# Antibody Fv variants against 5-carboxymethyl-2-hydroxymuconate isomerase

The target was 5-carboxymethyl-2-hydroxymuconate isomerase from Roseobacteraceae (residues written without a prefix): MPHLTLEHSAPLAESHDLQALCQALFDSLAALPEVPNPSSLKIRTIPCPVWVIGSEPSSFVHGTLLALPGRTDAQKAAMTAAVISTLSEFLPDVGSLSVNFGVLDAAYDKRTL

Starting Fv (heavy chain H: and light chain L:, each numbered sequentially): VH: QVQLQESGPGLVKPSETLSLTCTVSGFPVKNQLWHWVRQAPGKGLEWLGVIFPEGYVDYNTPFTSRLTISVDTSKNQFSLKLSSVTAADTAVYYCARSRSTYFDHWGQGTLVTVSS VL: EIVLTQSPDFQSVTPKEKVTITCRASQSVRKHLHWYQQKPDQSPKLLIKHASTLASGIPSRFSGSGSGTDFTLTINSLEAEDAATYYCQQGYDYPFTFGQGTKLEIK

The two are predicted to dock like this:
Amino acid sequence: MPHLTLEHSAPLAESHDLQALCQALFDSLAALPEVPNPSSLKIRTIPCPVWVIGSEPSSFVHGTLLALPGRTDAQKAAMTAAVISTLSEFLPDVGSLSVNFGVLDAAYDKRTL
Amino acid sequence: QVQLQESGPGLVKPSETLSLTCTVSGFPVKNQLWHWVRQAPGKGLEWLGVIFPEGYVDYNTPFTSRLTISVDTSKNQFSLKLSSVTAADTAVYYCARSRSTYFDHWGQGTLVTVSS
Amino acid sequence: EIVLTQSPDFQSVTPKEKVTITCRASQSVRKHLHWYQQKPDQSPKLLIKHASTLASGIPSRFSGSGSGTDFTLTINSLEAEDAATYYCQQGYDYPFTFGQGTKLEIK
């Protein structure tokens, strides 16, 4: 049940096609053996109208990738690598790109139509 | 265009350390998956290991005690060190980049001979 | 470790004929099976990714099929330039592994 949330400096939404970025991230993650059920992927962006980072250019994207327990360190690294490499290719002009893997609690519920 | 080029000594003495560098052109080395693969003369391809964007490494089991893969972002390079070499380590060494789970770019390969 | 077994090891082929090379995995790799061509003194070149997707710039006479444990590379109407060694590779689980290779020669 992977969830990928991209927090970013707000002007990025005007200068880049973020829907296309979400699709590229979906395709990259779906192509991994670590994502056996791509229909469960959910990817979104959250614009940050106020930010400060310690470097130039003053723009950023930070991904939080949440998934259920059970993956090894190598499997987690393969997933974050797919995210960061896709971000790097799509956003070569953004000052800071990062992604972290978080483990969802086993007490996770969903409903799908 | 992404280009990979291996460099290093072609001859290494037994028990010494084999050291190779892959220079990456046309693309930043940062935030990509970089691999080393070798091929003994007349033999097939053998995967050695990978380094991930944040520096996590995964080495093929026979090499875990001898192999080091590292990245130098300032030179746009990544490297291989294989310690305590024997004649069995004589091979053409390739650097490669992966996408998904396949290798989309390969260096030209460099022959390293282990001989006294 | 996932072992890939190719068949045949060697094949001598007449131009314009159809060639079939197989790769069998010791356990399911789903569609994470890829094919490479290697000519003498050259690096490997990606032909087919994810079992059946043709890599960019590869002639349409090459095709791949299969899923799970049994995979096939097909060359329709072989050309002289196709004389090479062909490898399958699995990317389903680390360590990544290759088949032993299939050498094609032109009669």

All structures and binding changes described here were computed predictions, and none was measured.

Candidate 1. H:L33→I changed a CDR-H1 leucine that rested against A81 in a target helix. The substitution probably improved binding, according to the prediction, and this candidate replaced the starting Fv as the template, meaning the best design so far. Isoleucine also lay against A81. With the partner unchanged, the gain may have come from shape, since isoleucine branches closer to the backbone and could fit the alanine more snugly.

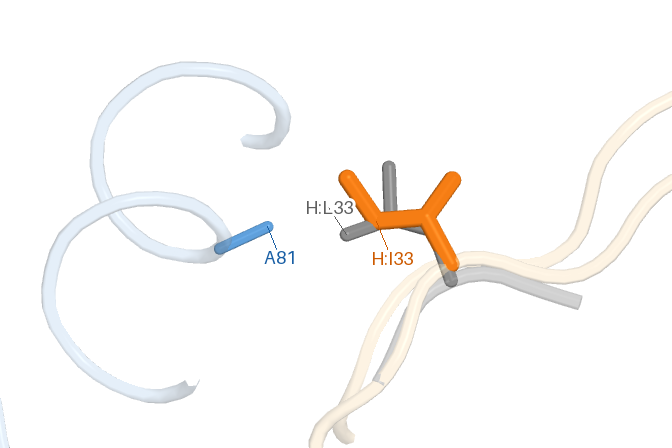
H:L33→I beside target A81, with the old side chain in gray, the new one in orange and target residues in blue. Here and below, any dashes link polar atoms that lie close in one sampled model; only those that persist from model to model count as bonds in the text.

Candidate 2. H:R99→E + H:S100→D + L:R30→S + L:H32→D altered CDR-H3 and CDR-L1. H:R99 had formed a salt bridge with E89, and H:S100 a hydrogen bond to the A31 backbone. L:R30 had bonded to the backbone of P33 and P36, while L:H32 leaned on L32 and P33. Set against the template, this variant was predicted to be a far weaker binder. It could not be placed reliably on the target. Charge repulsion near E89 was one plausible cause among several.

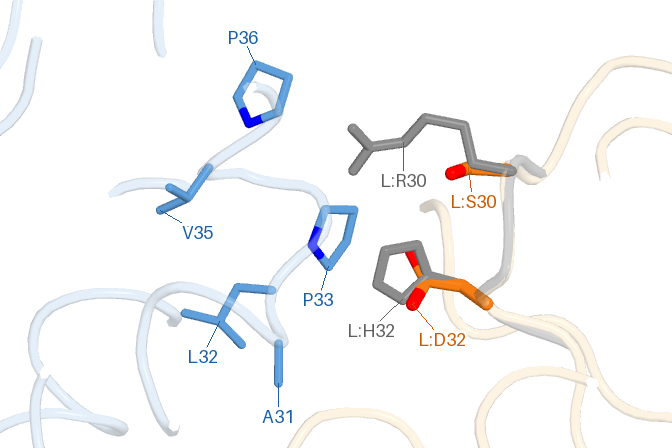
L:H32→D + L:R30→S laid onto the template's pose, near target A31, L32, P33, V35 and P36.

Candidate 3. H:F27→Y + H:F52→I + H:S100→E + L:G91→A spanned four loops. H:F27 had touched E89, H:F52 had covered A77 and A78, H:S100 had bonded to the A31 backbone, and L:G91 had grazed P33. In the model, these substitutions made the Fv much less sticky toward the target. No dependable binding arrangement emerged. Losing the flat ring over two alanines or adding a charge beside A31 could each have contributed.

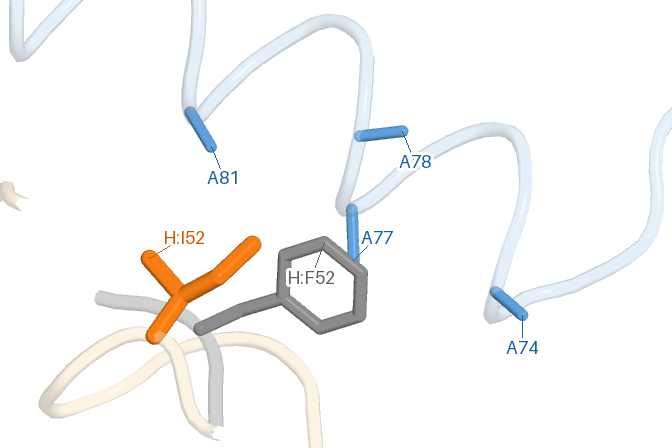
H:F52→I laid onto the template's pose, near target A74, A77, A78 and A81.

Candidate 4. H:P53→F + H:R99→Y + H:T101→K + L:H32→L replaced four contact residues. H:P53 had sat against A81 and I84, H:R99 had paired with E89, H:T101 had met P33, and L:H32 had met both L32 and P33. The computed effect on binding was strongly unfavorable. The Fv's position became uncertain. The loss of the salt bridge, together with larger side chains where compact ones had fitted, may have been responsible.

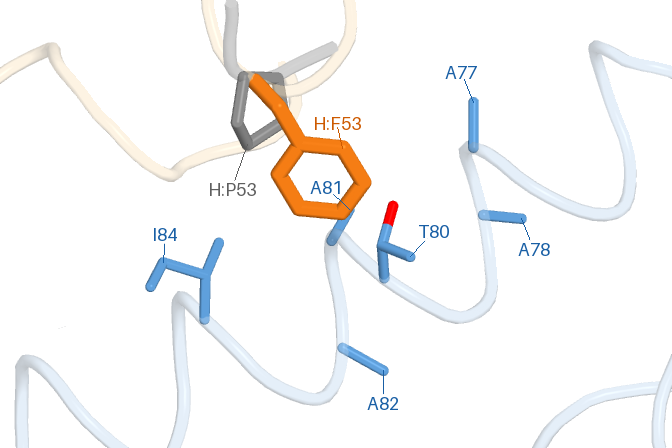
H:P53→F laid onto the template's pose, near target A77, A78, T80, A81, A82 and I84.

Candidate 5. H:F27→Y added a hydroxyl to the CDR-H1 ring that lay against E89. Predicted binding was essentially unchanged relative to the template, which was kept. Tyrosine preserved the contact and also formed a hydrogen bond to E89. Such a bond may only have repaid the cost of taking both groups away from water.

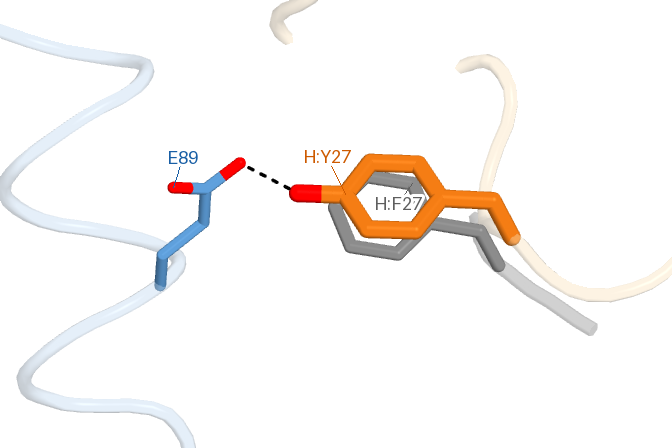
H:F27→Y beside target E89.

Candidate 6. H:S100→W put a large indole in place of the CDR-H3 serine that bonded to the A31 backbone. The change seemed to hurt badly in the prediction. The modelled complex was too uncertain to assign new contacts. The serine's hydroxyl was gone, and in this template the ring apparently found no stable packing to compensate.

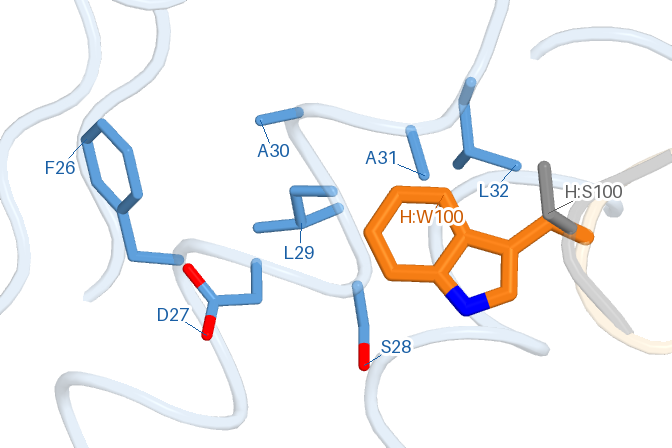
H:S100→W laid onto the template's pose, near target residues F26 through L32.

Candidate 7. H:F52→L exchanged the CDR-H2 ring over A77 and A78 for a smaller aliphatic group. The prediction was that this probably impaired binding. Leucine reached only A77, and the Fv shifted. H:I33 picked up A77, and H:S100 and L:H32 engaged E34, but H:F27 lost E89, H:P53 lost A81 and H:Y56 lost D73. The broad ring had likely helped seat CDR-H2 on the helix in a way that hydrophobicity alone could not.

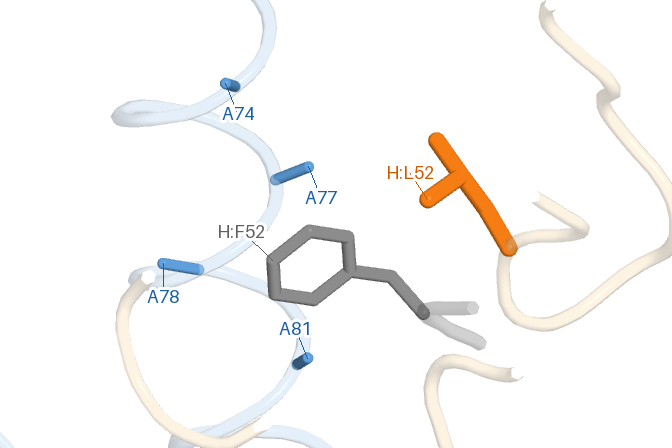
H:F52→L beside target A74, A77, A78 and A81.

Candidate 8. H:D58→S removed a charge from CDR-H2, at a residue that only brushed A74. Compared with the template, the variant was modelled as a far weaker binder. It had no well-defined position on the target. So slight a contact did not explain the loss, although the aspartate may have supported the shape of the binder's own loops.

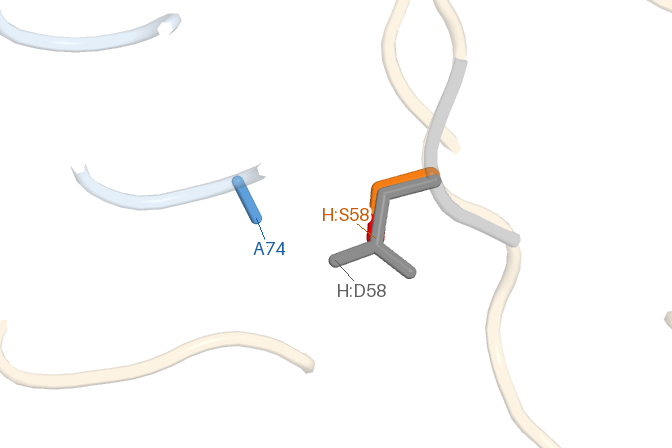
H:D58→S laid onto the template's pose, near target A74.

Candidate 9. L:R30→L replaced the CDR-L1 arginine that lay along P36 and hydrogen-bonded to the backbone of P33 and P36. The substitution was predicted to leave the Fv much less sticky toward the target. No trustworthy docking resulted. Leucine is shorter and its side chain cannot donate hydrogen bonds, so it probably suited the exposed carbonyls of this loop poorly.

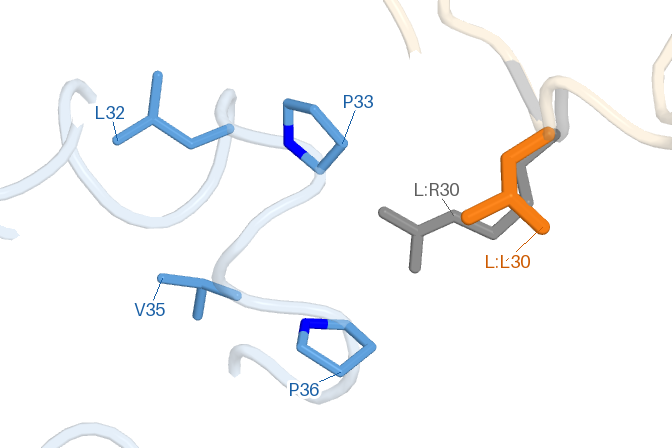
L:R30→L laid onto the template's pose, near target L32, P33, V35 and P36.

Candidate 10. H:R99→E reversed the charge of the CDR-H3 residue that formed the salt bridge with E89. Its expected effect on binding was highly unfavorable. The Fv no longer settled into a clear orientation. An attraction had presumably become a repulsion, and this single substitution was enough to produce the kind of loss seen in candidate 2.

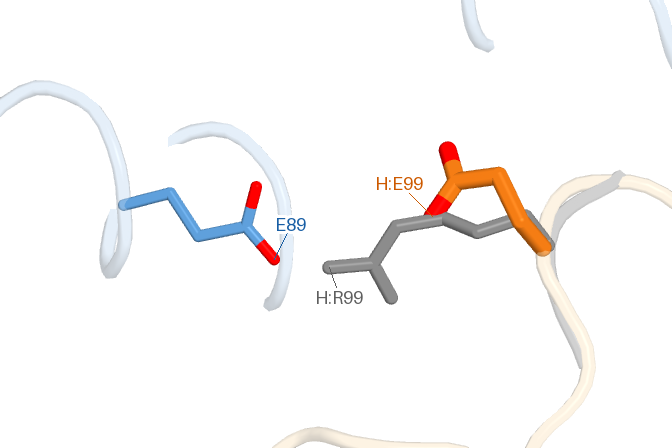
H:R99→E laid onto the template's pose, near target E89.

Candidate 11. H:N31→T + H:R99→H + L:H50→I + L:G91→L altered both chains. H:N31 had touched I84 and hydrogen-bonded to S88, and H:R99 had paired with E89. L:H50 and L:G91 had made only glancing contact with A31 and P33, respectively. Computed binding was greatly weakened relative to the template. The new contacts could not be established. Histidine, short and mostly neutral, was probably a poor partner for E89, though its share of the loss was not isolated.

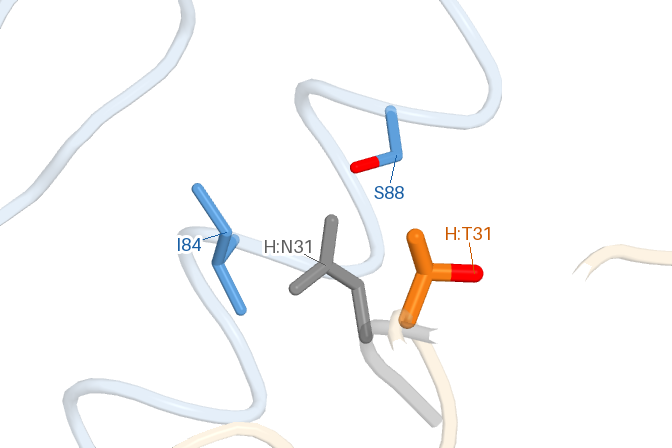
H:N31→T laid onto the template's pose, near target I84 and S88.

Candidate 12. H:T101→M lengthened the CDR-H3 side chain that rested on P33. The change appeared to hurt predicted binding severely. The model gave no reliable placement for the Fv. A compact, branched threonine may have fitted beside the proline ring where a long, flexible methionine could not.

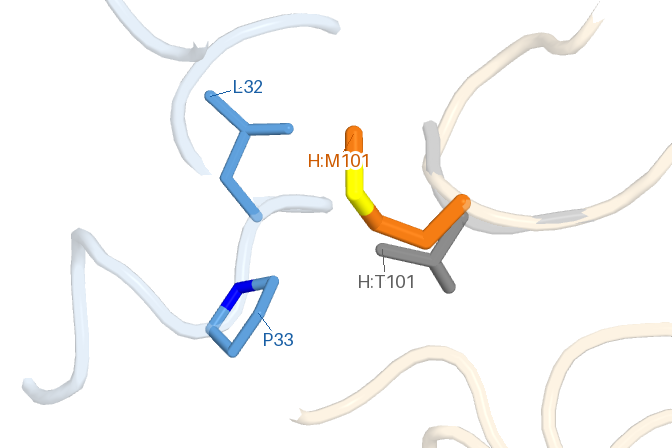
H:T101→M laid onto the template's pose, near target L32 and P33.

Candidate 13. H:E54→S shortened and neutralized a CDR-H2 residue that had no lasting contact with the target. As modelled, it probably improved binding, and the candidate became the template, carrying H:I33 and H:S54. Serine only skimmed A77, which hardly explained the gain. Removing a carboxylate may have made it less costly to bring this loop against a largely nonpolar helix face.

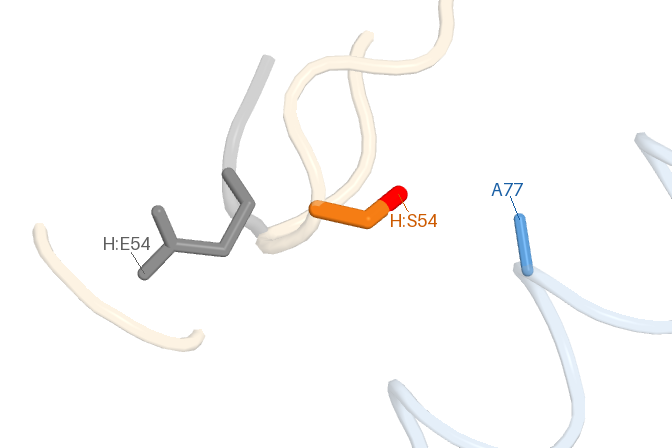
H:E54→S beside target A77.

Candidate 14. H:Y56→F + H:D58→W + H:R99→L + L:G91→A made four positions more hydrophobic. H:Y56 had covered D73, A74 and A77, and H:R99 had paired with E89, while H:D58 and L:G91 had lightly touched A74 and P33, respectively. Against the template, the variant was predicted to be a much weaker binder. None of the new heavy-chain residues held a steady contact. L:A91 and L:Y94 now met A74, while H:S100 and L:R30 lost their bonds to A31 and P33, and L:H32 left L32. This suggested a displaced Fv, perhaps partly for want of the salt bridge.

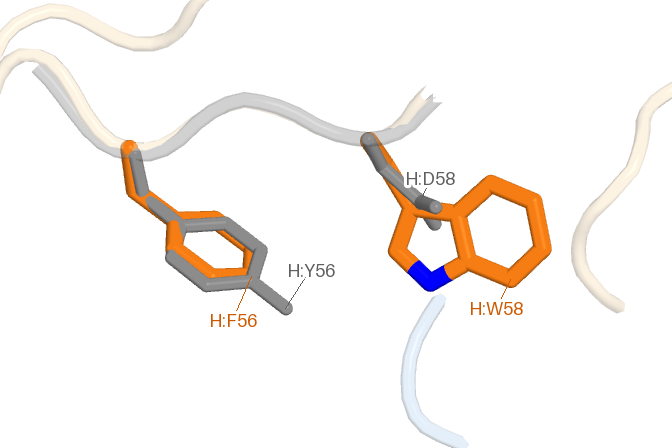
H:Y56→F + H:D58→W, with the template laid onto the new pose and no target residue close enough to be drawn.

Candidate 15. H:I33→W enlarged the CDR-H1 residue facing A81. In the prediction, it rendered the Fv far less sticky toward the target. Tryptophan spread over A81, A82 and S85, and H:Q32 and H:R99 gained hydrogen bonds to S85, but L:R30 lost its bond to the P33 backbone. The extra bulk may have bought local contacts at the expense of the fit elsewhere.

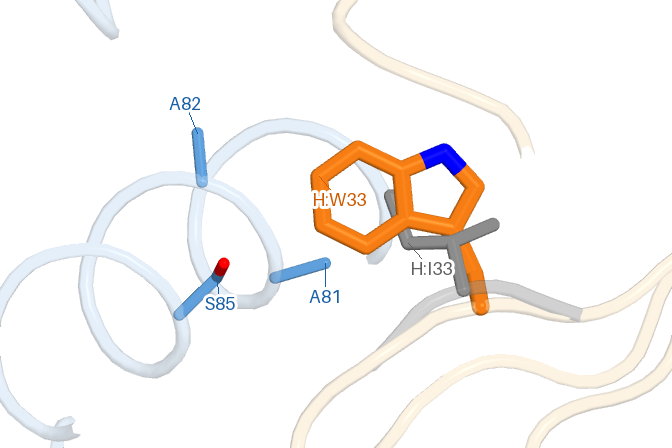
H:I33→W beside target A81, A82 and S85.

Candidate 16. H:F52→R put a charged side chain in place of the ring on A77 and A78. The modelled effect on binding was very unfavorable. Arginine kept only A77, and the Fv moved. H:S100 and L:H32 gained E34 and L:H50 gained P33, while H:N31 lost I84, H:P53 lost A81 and H:Y56 lost D73. As with leucine, removing the ring seemed to loosen the hold on the helix, and the alanines offered nothing to offset a charge.

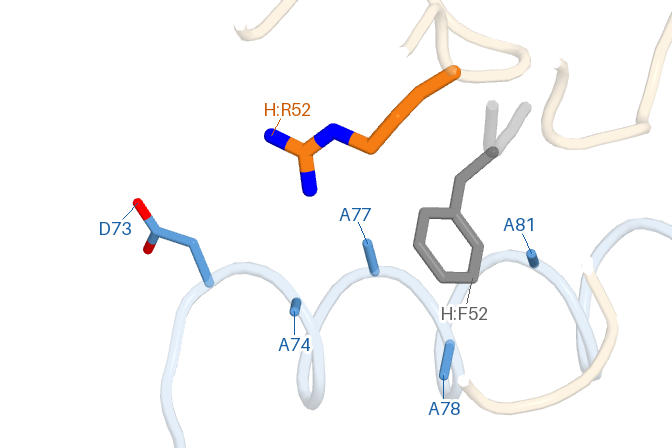
H:F52→R beside target D73, A74, A77, A78 and A81.

Candidate 17. H:F27→T + H:Q32→T + H:Y56→T + H:S100→W involved all three heavy-chain CDRs. In this template H:F27 had no persistent contact, H:Q32 just reached S85 and E89, H:Y56 covered D73, A74 and A77, and H:S100 bonded to the A31 backbone. Predicted binding was improved relative to the template, and all four substitutions were kept. H:W100 lay against S28, L32, A82 and S85, bridging two stretches of the target. H:T27 had no steady partner, H:T32 grazed S85 and H:T56 retained A77. The H:N31 backbone gained a hydrogen bond to S85, and H:F52 and H:D58 closed onto A74. Since H:S100→W alone had fared badly in candidate 6, the smaller threonines, or the inherited H:S54, may have let the Fv settle so that the indole fitted. No single substitution could be credited.

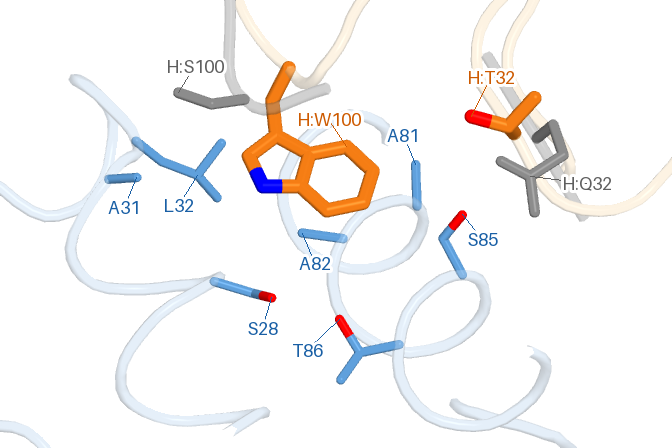
H:S100→W + H:Q32→T beside target S28, A31, L32, A81, A82, S85 and T86.

Candidate 17 was the best design overall, with far better predicted binding than the starting Fv: VH: QVQLQESGPGLVKPSETLSLTCTVSGTPVKNTIWHWVRQAPGKGLEWLGVIFPSGTVDYNTPFTSRLTISVDTSKNQFSLKLSSVTAADTAVYYCARSRWTYFDHWGQGTLVTVSS VL: EIVLTQSPDFQSVTPKEKVTITCRASQSVRKHLHWYQQKPDQSPKLLIKHASTLASGIPSRFSGSGSGTDFTLTINSLEAEDAATYYCQQGYDYPFTFGQGTKLEIK

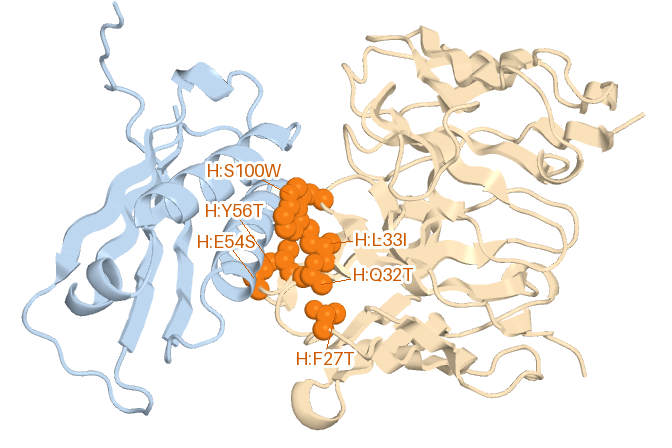
The whole final complex, with the target in pale blue, the binder in pale orange and the side chains that differ from the start as orange spheres.

The predictions favored a binder that covered the alanine-rich helix from A74 to E89 while also holding the loop around P33. On the helix, they favored close nonpolar packing: an aromatic ring at H:52 over A74, A77 and A78, and isoleucine rather than leucine or tryptophan at H:33 against A81. H:P53 sat on A81 and I84, and a small neutral serine was preferred to glutamate at H:54. Polar contacts held the far end, with H:N31 bonded to S85 and S88 and a positive arginine at H:99 paired with E89.

On the loop, the best design kept a compact H:T101 and the rings of L:H32 and L:Y92 around P33, with the long L:R30 against P36. Tryptophan at H:100 linked the two regions, but was favored only in a design that also had threonines at H:27, H:32 and H:56 and serine at H:54.

The predictions argued against reversing the charge at H:99, and every candidate lacking that arginine fared far worse. They also disfavored removing the ring at H:52, methionine at H:101, leucine at L:30 and serine at H:58, despite the light contact made there. Extra hydrogen bonds or a larger side chain did not by themselves improve predicted binding, which appeared to depend on keeping both the helix and the loop well seated.